# Recognizing the helical surface of FliS

The flagellar protein FliS from Desulfofervidus auxilii poses a problem of mixed chemistry. Its helices display aliphatic and aromatic side chains among acidic and basic ones, so a partner must cover the greasy surfaces while leaving the neighbouring charges paired or in water. Here a 90-residue minibinder, with four helices, was altered one residue at a time. All structures and binding effects described were predicted by computation, and none was measured in a laboratory.

Target sequence: MLKVYRNVQIETADRLQIVILLYEGAIEFIKKAQDCIKNKDIPAKNLYVSKAQDIILTLNDTLNMKAGGEIAQNLRRLYLFMNRYLLECSFQNNEKKLERLIKMLKRLKEAWVAIRKPKLSPSA

Starting binder: MAIAELVALVVAIIKAIEDDDDDDDEELEELIKKLMEAIREMPEQILFSGDKIARRIFRRFPAPGRGRLTSAERRILRRIRRLRRRRRRR

Computed backbone of the complex, before any changes:
């Protein structure tokens, strides 16, 4: 038994959902880091930044660099930049730059949500 | 979109963020929109299969230590378990 047609559609939706959840997690952790900066809780800020960086590295790990061509390469470049930028913003305790990163992640997440089709394919 | 245009687009996004001036975000939003339009064309080719994604996430995502998992971490791990279950079912 191989439900090739249905497996491909279901697996794609599950992969997109995982990507979306990863974006949501990164955004959540960066927001928590912002709150920690406001409260001057540097150890907690560093913890949440580390968690966000792990998620962004995980987003990079979801990319099929071989099959995804230039789009995957450009996403990888963007994710690597985000981690570098996040680390710099954290070192500077710069809430404004963290907010810019959050806005970018939200926009990218919304695009992934729009790409994800309904859970089941329509009958026709 | 041509390959050179897509690379230039990502470089422009990066520079817009790094410049750290107080310009409005309209340019950044337009650049992101163009990038995501390109992604919309081929999402299946961009992402690894579910099994590879799950394995890579388990390798990188920290196991629960002495602290509690956040709700975000629990949601991610739950989805990964579901993805691995579907793969085993064929």
């Amino acid at each position: 038994m191989l439900k090739v047609y249905r497996n491909v559609q279901i697996e794609t939706a599950d992969r997109l959902q995982i990507v979306i959840l990863l974006y949501e997690g990164a955004i959540e952790f960066i927001k928590k880091a912002q709150d920690c900066i406001k409260n001057k809780d540097i150890p907690a800020k560093n913890l949440y930044v580390s968690k966000a960086q792990d998620i962004i590295l995980t987003l990079n790990d979801t990319l099929n660099m071989k099959a995804g061509g230039e789009i995957a390469q450009n996403l990888r470049r963007l994710y690597l930049f985000m981690n570098r930028y996040l680390l710099e913003c954290s070192f500077q305790n710069n809430e404004k730059k963290l907010e810019r990163l959050i806005k970018m992640l939200k926009r990218l997440k919304e695009a992934w949500v729009a790409i994800r089709k309904p859970k089941l394919s329509p009958s026709a | 979109m041509a390959i050179a245009e897509l690379v230039a687009l990502v470089v422009a996004i990066i520079k817009a963020i790094e410049d750290d001036d107080d310009d409005d975000d309209e340019e950044l939003e337009e650049l992101i929109k163009k990038l995501m339009e390109a992604i919309r064309e081929m999402p299946e080719q961009i992402l690894f299969s579910g099994d590879k994604i799950a394995r890579r996430i388990f390798r990188r995502f920290p196991a629960p230590g002495r602290g509690r998992l956040t709700s975000a971490e629990r949601r991610i791990l739950r989805r990964i378990r579901r993805l691995r279950r579907r793969r085993r079912r064929r």

Every change was made in the binder, and each variant was compared with its parent, the best design up to that point.

## The central loop and the helices before it

I46V shortened a residue in the loop between binder helices 2 and 3. The isoleucine lay against target I71 and A72 and formed a main-chain hydrogen bond with target N64. The variant was predicted to bind worse. Valine touched target A67 instead, and the pose shifted, with binder L47 taking over the N64 bond. The shorter side chain probably could not hold the loop in its original register.

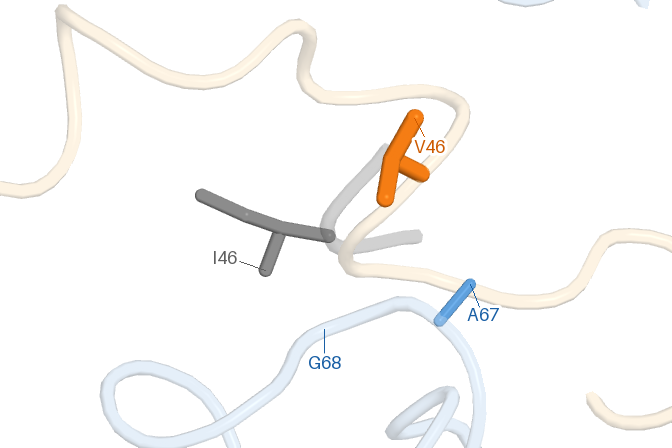
I46V near target A67 and G68, with the old binder laid onto the new pose; the old side chain is gray, the new one orange and the target's residues blue. Throughout, dashed lines are the polar contacts of just the one model drawn; the text counts only contacts that most of the models share.

L35F enlarged a helix 2 residue that only grazed target L78 and L108. Predicted binding was essentially unchanged, and the parent stayed. The ring reached target N74 and L75, while binder I14 lost contact with target R77. There seemed to be room for a larger hydrophobe, but no net benefit.

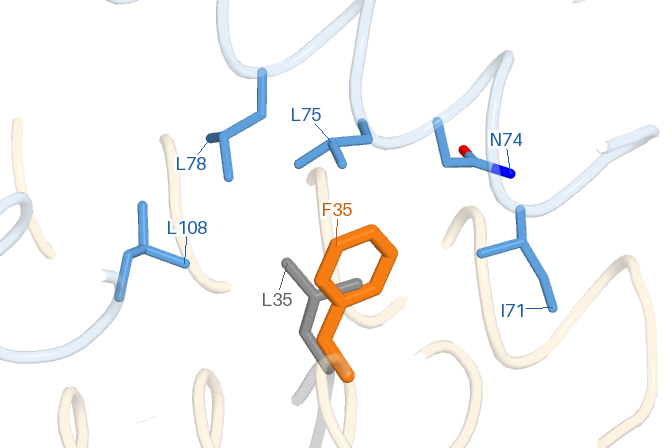
L35F with target I71, N74, L75, L78 and L108.

In helix 1, L6Y replaced a leucine resting on target I71. This variant underperformed in silico. Tyrosine still touched I71, but the main-chain bond between binder Q45 and target G68 disappeared, suggesting that the ring disturbed the seating of the central loop.

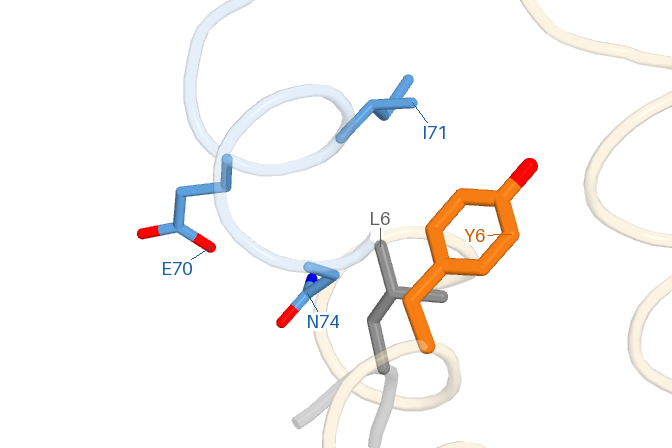
L6Y beside target E70, I71 and N74.

L6K exchanged the same leucine, with its contact to I71, for a charged residue. The change was predicted to destabilize the complex. Lysine left I71 and made a hydrogen bond involving the backbone with target N74; the pose moved, and the Q45 bond again broke. Together, the two variants suggested that this spot suits a compact, nonpolar side chain.

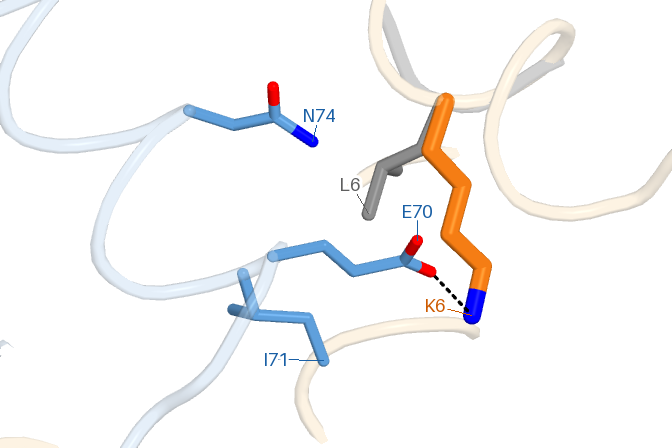
L6K beside target E70, I71 and N74.

## Helices 2 and 3 and the loop joining them

G50T added a side chain at the start of helix 3, where glycine's backbone was hydrogen-bonded to target E11. The variant was predicted to bind more tightly and became the parent. Threonine kept that bond, added hydrogen bonds to E11 and the backbone of target R15, and lay against target D14. A small hydroxyl-bearing residue apparently suited this polar patch, outweighing a few contacts lost elsewhere.

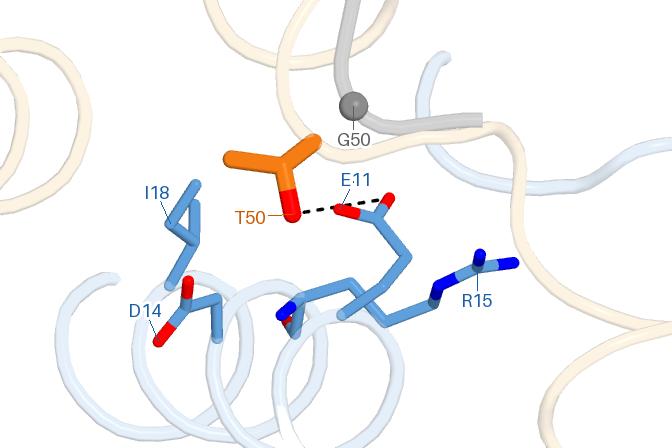
G50T among target E11, D14, R15 and I18.

L35E put an acid in place of the leucine that now just brushed target L78. It was predicted to bind far worse, and no reliable pose emerged. Since phenylalanine had been tolerated, the likely trouble was charge: a carboxylate is costly to bury in nonpolar surroundings, whether at the interface or within the binder.

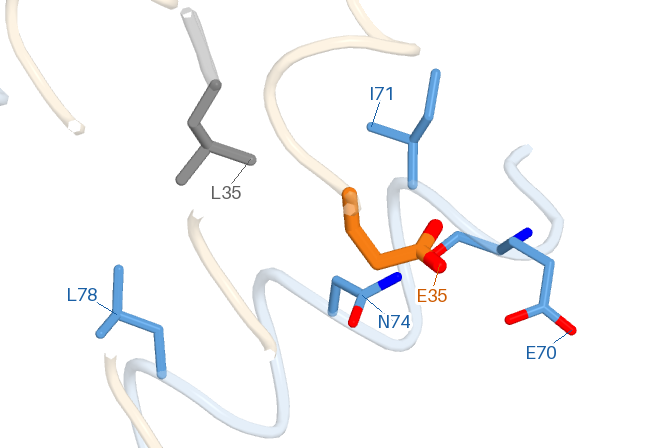
L35E laid onto the earlier design's pose, near target E70, I71, N74 and L78.

Also in helix 2, E29W replaced a glutamate lying along target R107. The variant performed about as well as its parent in silico and was not kept. Tryptophan also lay on R107. Both acids and aromatic rings can partner arginine, which may explain the even trade.

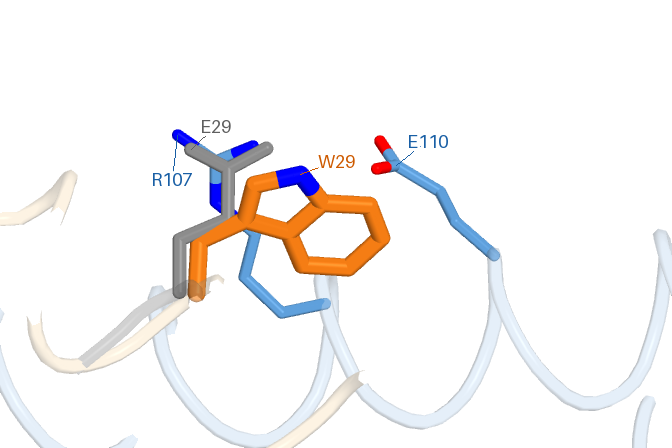
E29W with target R107 and E110.

I57L moved the branch point of a helix 3 side chain that touched target L22 and T58. Weaker binding was predicted. Leucine retained T58 but lost L22, so the shape of this hydrophobe appeared to matter even at constant size.

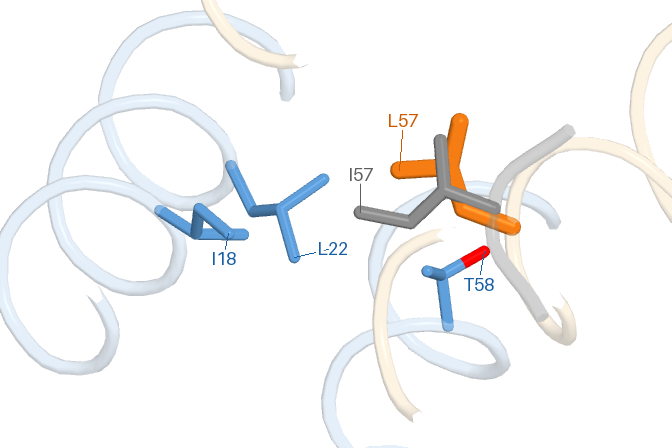
I57L facing target I18, L22 and T58.

F48L removed the loop's aromatic ring. The phenylalanine had covered target T62, L63 and N64, with a main-chain hydrogen bond to T62. The change was predicted to destabilize the complex severely, leaving no trustworthy pose. The broad ring probably anchored the loop in a way that leucine could not.

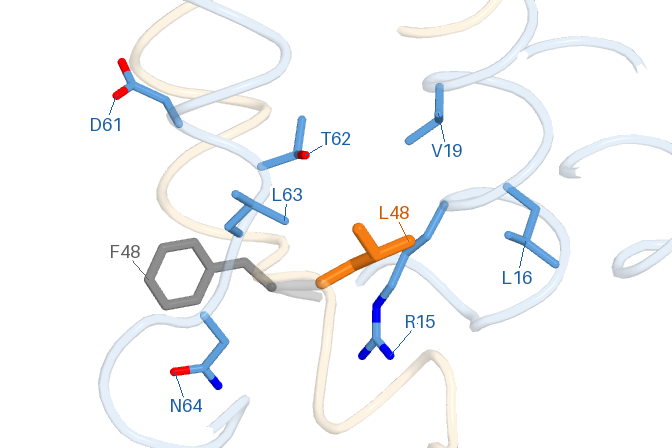
F48L with target R15, L16, V19 and D61 through N64.

I39V trimmed a helix 2 residue nestled among target I71, L75, W112 and I115. This variant outperformed its parent in silico and replaced it. Valine kept all the same partners, so the contacts alone did not explain the gain. Losing a carbon may have eased crowding in this hydrophobic hollow.

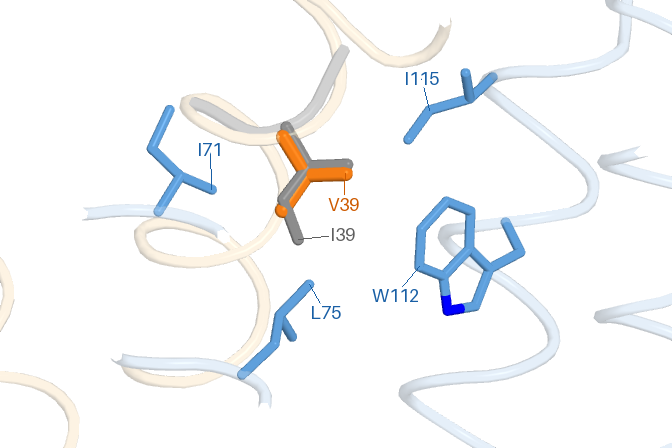
I39V among target I71, L75, W112 and I115.

## From helix 1 to helix 4

M42N made a loop residue polar where methionine had touched target I71. Predicted binding hardly moved, and the change was set aside. Asparagine found no stable partner, and binder E44 let go of target T12. Those contacts seemed to contribute little.

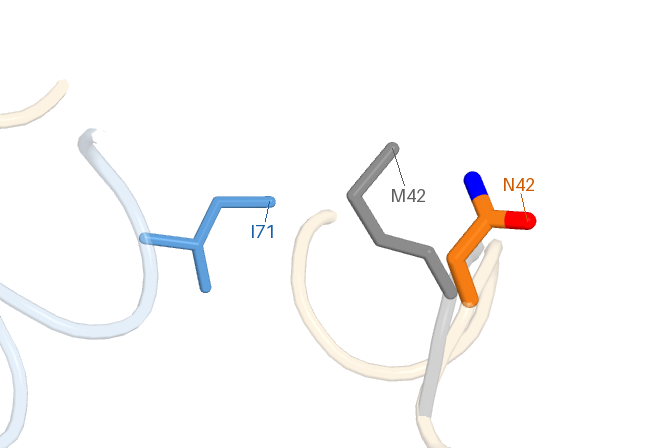
M42N near target I71.

K15R swapped one base for another in binder helix 1, where lysine had no lasting contact with the target. The variant was predicted to bind about equally well, so the parent remained. Arginine was likewise unengaged, and a new contact between binder E18 and target Y85 brought no evident advantage.

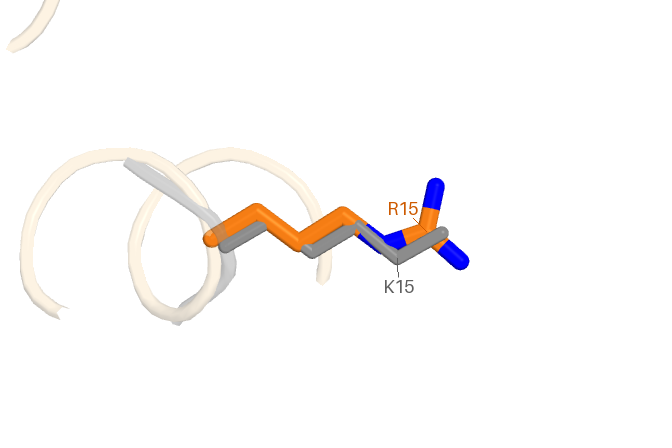
K15R, with no target residue close enough to be drawn.

At the end of helix 3, P62E replaced a proline that also made no persistent target contact. The change was predicted to stabilize the complex and was carried forward. Glutamate did not engage the target either, but binder R66 gained a salt bridge to target D54, despite approaching the like-charged target K51. Removing proline's rigid ring may have let the following loop settle differently, which would make the benefit indirect.

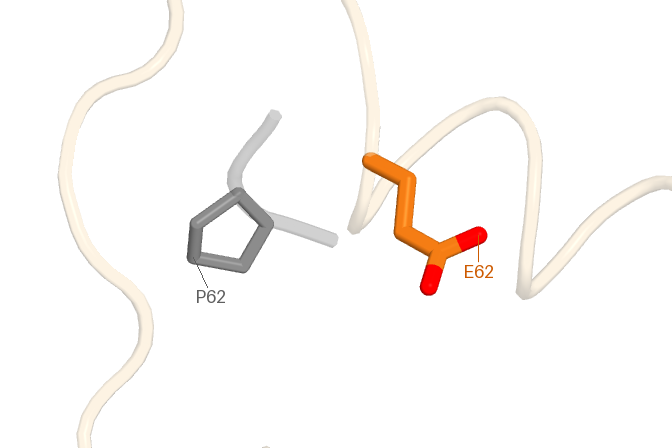
P62E, with the old binder laid onto the new pose and no target residue close enough to be drawn.

In helix 4, L83R introduced a positive charge where leucine lay against target D14 and Q17. The variant was predicted to bind more weakly. Arginine formed a salt bridge with D14 but left Q17, and the bridge between binder R79 and target E24 was lost. In an already arginine-rich helix, the new ion pair may have come at the expense of existing interactions.

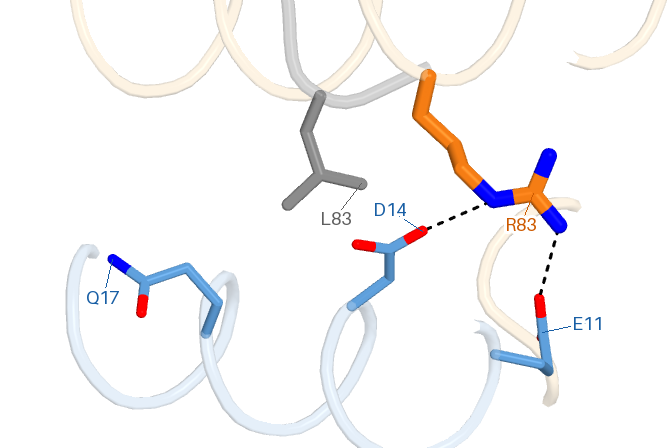
L83R with target E11, D14 and Q17.

## Around target I71 and the flanking helices

I46Y placed an aromatic ring at the loop position that packed against target I71 and A72 and bonded to the N64 main chain. It underperformed by a wide margin in silico. Tyrosine lay on target A67, its backbone paired with target G68, and binder L47 took over N64. Binder V39 and P43 also lost target I115. As with valine, a poor fit seemed to push the loop out of register.

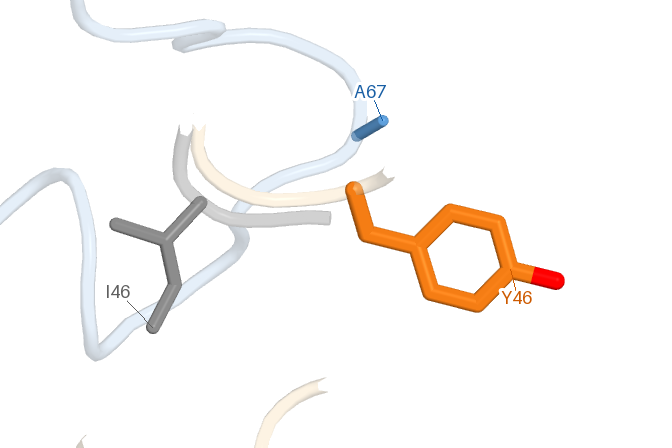
I46Y beside target A67, with the old binder laid onto the new pose.

I32F enlarged a helix 2 residue seated on target M104, R107 and L108. The variant was predicted to bind much worse. Phenylalanine touched the same residues, and the other differences lay far away, so the contacts gave no clear explanation. The rigid ring may have been too bulky for the space between the helices.

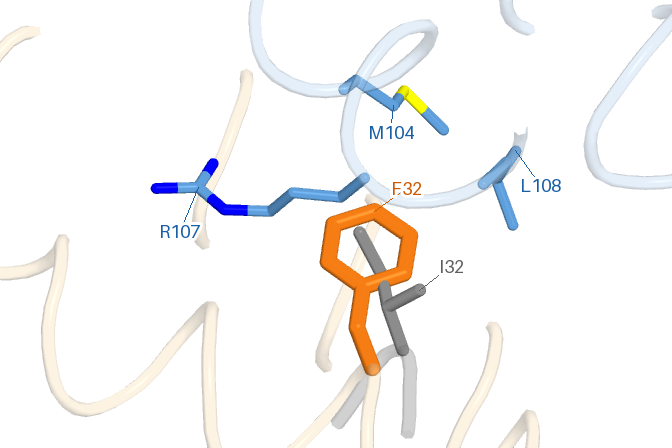
I32F against target M104, R107 and L108.

Further along helix 2, A38F expanded an alanine that touched target I71. It was predicted neither to stabilize nor to destabilize the complex appreciably, and was not adopted. The ring still met only I71, suggesting an open edge where bulk was accommodated without reward.

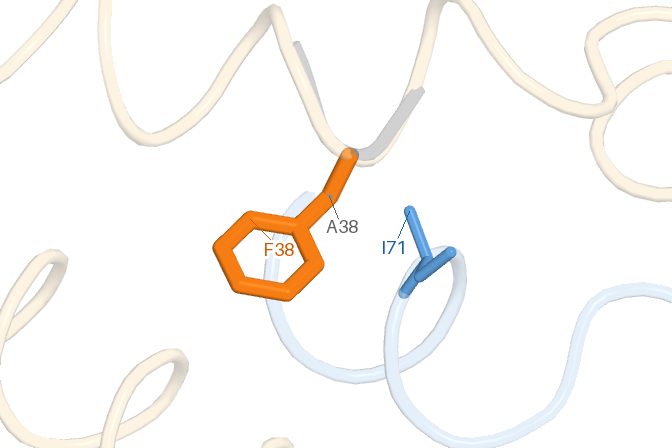
A38F next to target I71.

R60K altered a helix 3 arginine that rested on target L57, hydrogen-bonded to T58 and formed a salt bridge with D61. In silico the variant was on a par with the parent, which was retained. Lysine preserved the T58 and D61 interactions and traded L57 for a hydrogen bond to the backbone of target D54. Either long, positive side chain appeared adequate.

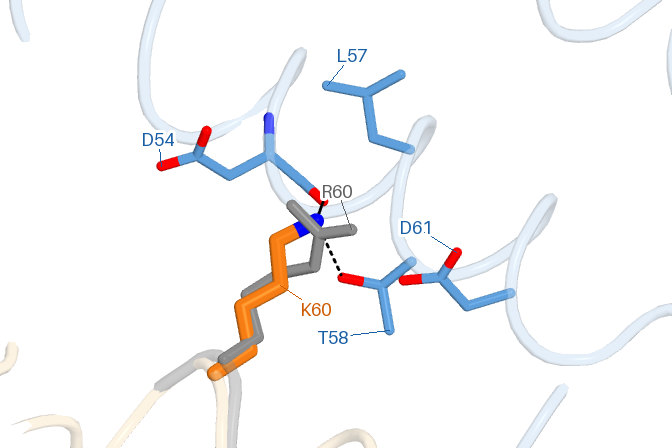
R60K with target D54, L57, T58 and D61.

I46V was then tested in the parent carrying G50T+I39V+P62E, where isoleucine still held target I71, A72 and N64. This time the variant was predicted to bind far more weakly. Valine again touched only target A67, while binder A38 lost I71 and V39 lost target I115. The loop's slippage seemingly extended into helix 2.

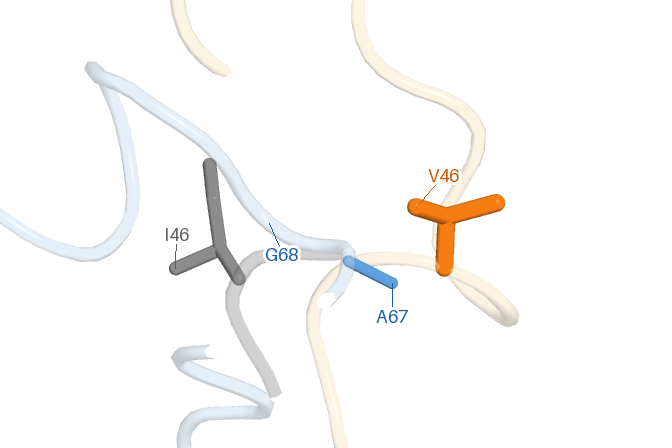
I46V near target A67 and G68, with the old binder laid onto the new pose.

## The assembled interface

The best design combined I39V+G50T+P62E. It was predicted to bind far better than the starting binder, with a confidently modelled interface.

Final binder: MAIAELVALVVAIIKAIEDDDDDDDEELEELIKKLMEAVREMPEQILFSTDKIARRIFRRFEAPGRGRLTSAERRILRRIRRLRRRRRRR

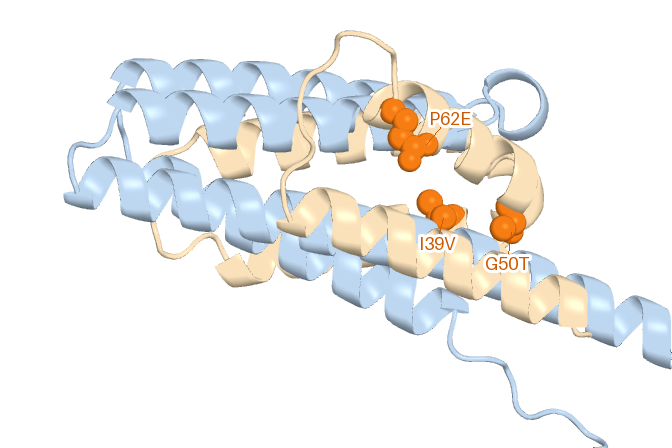
The final complex, with the target pale blue, the binder pale orange and the side chains that differ from the start as orange spheres.

The predictions favored a closely fitted central loop: isoleucine at binder position 46 against target I71 and A72, phenylalanine at 48 over target T62 to N64, and main-chain hydrogen bonds from both. Between them, binder L47 lay on target V19 and W112, though it was never varied.

Around that loop, they favored aliphatic residues of particular shapes: leucine at binder position 6 for target I71, isoleucine at 32 for M104 and L108, valine at 39 for the hollow beside W112, and isoleucine at 57 for L22. Position 35 accepted either hydrophobe examined. The target's acidic patches were well served by threonine at binder position 50, near E11, and by arginine or lysine at 60, near D61. Glutamate was preferred to proline at binder position 62, even without a direct contact.

The predictions argued against charge at binder positions 6 and 35, aromatic bulk at 6, 32 and 46, smaller residues at 46 and 48, and arginine at 83. Neither a new salt bridge nor a larger side chain was in itself enough to improve predicted binding.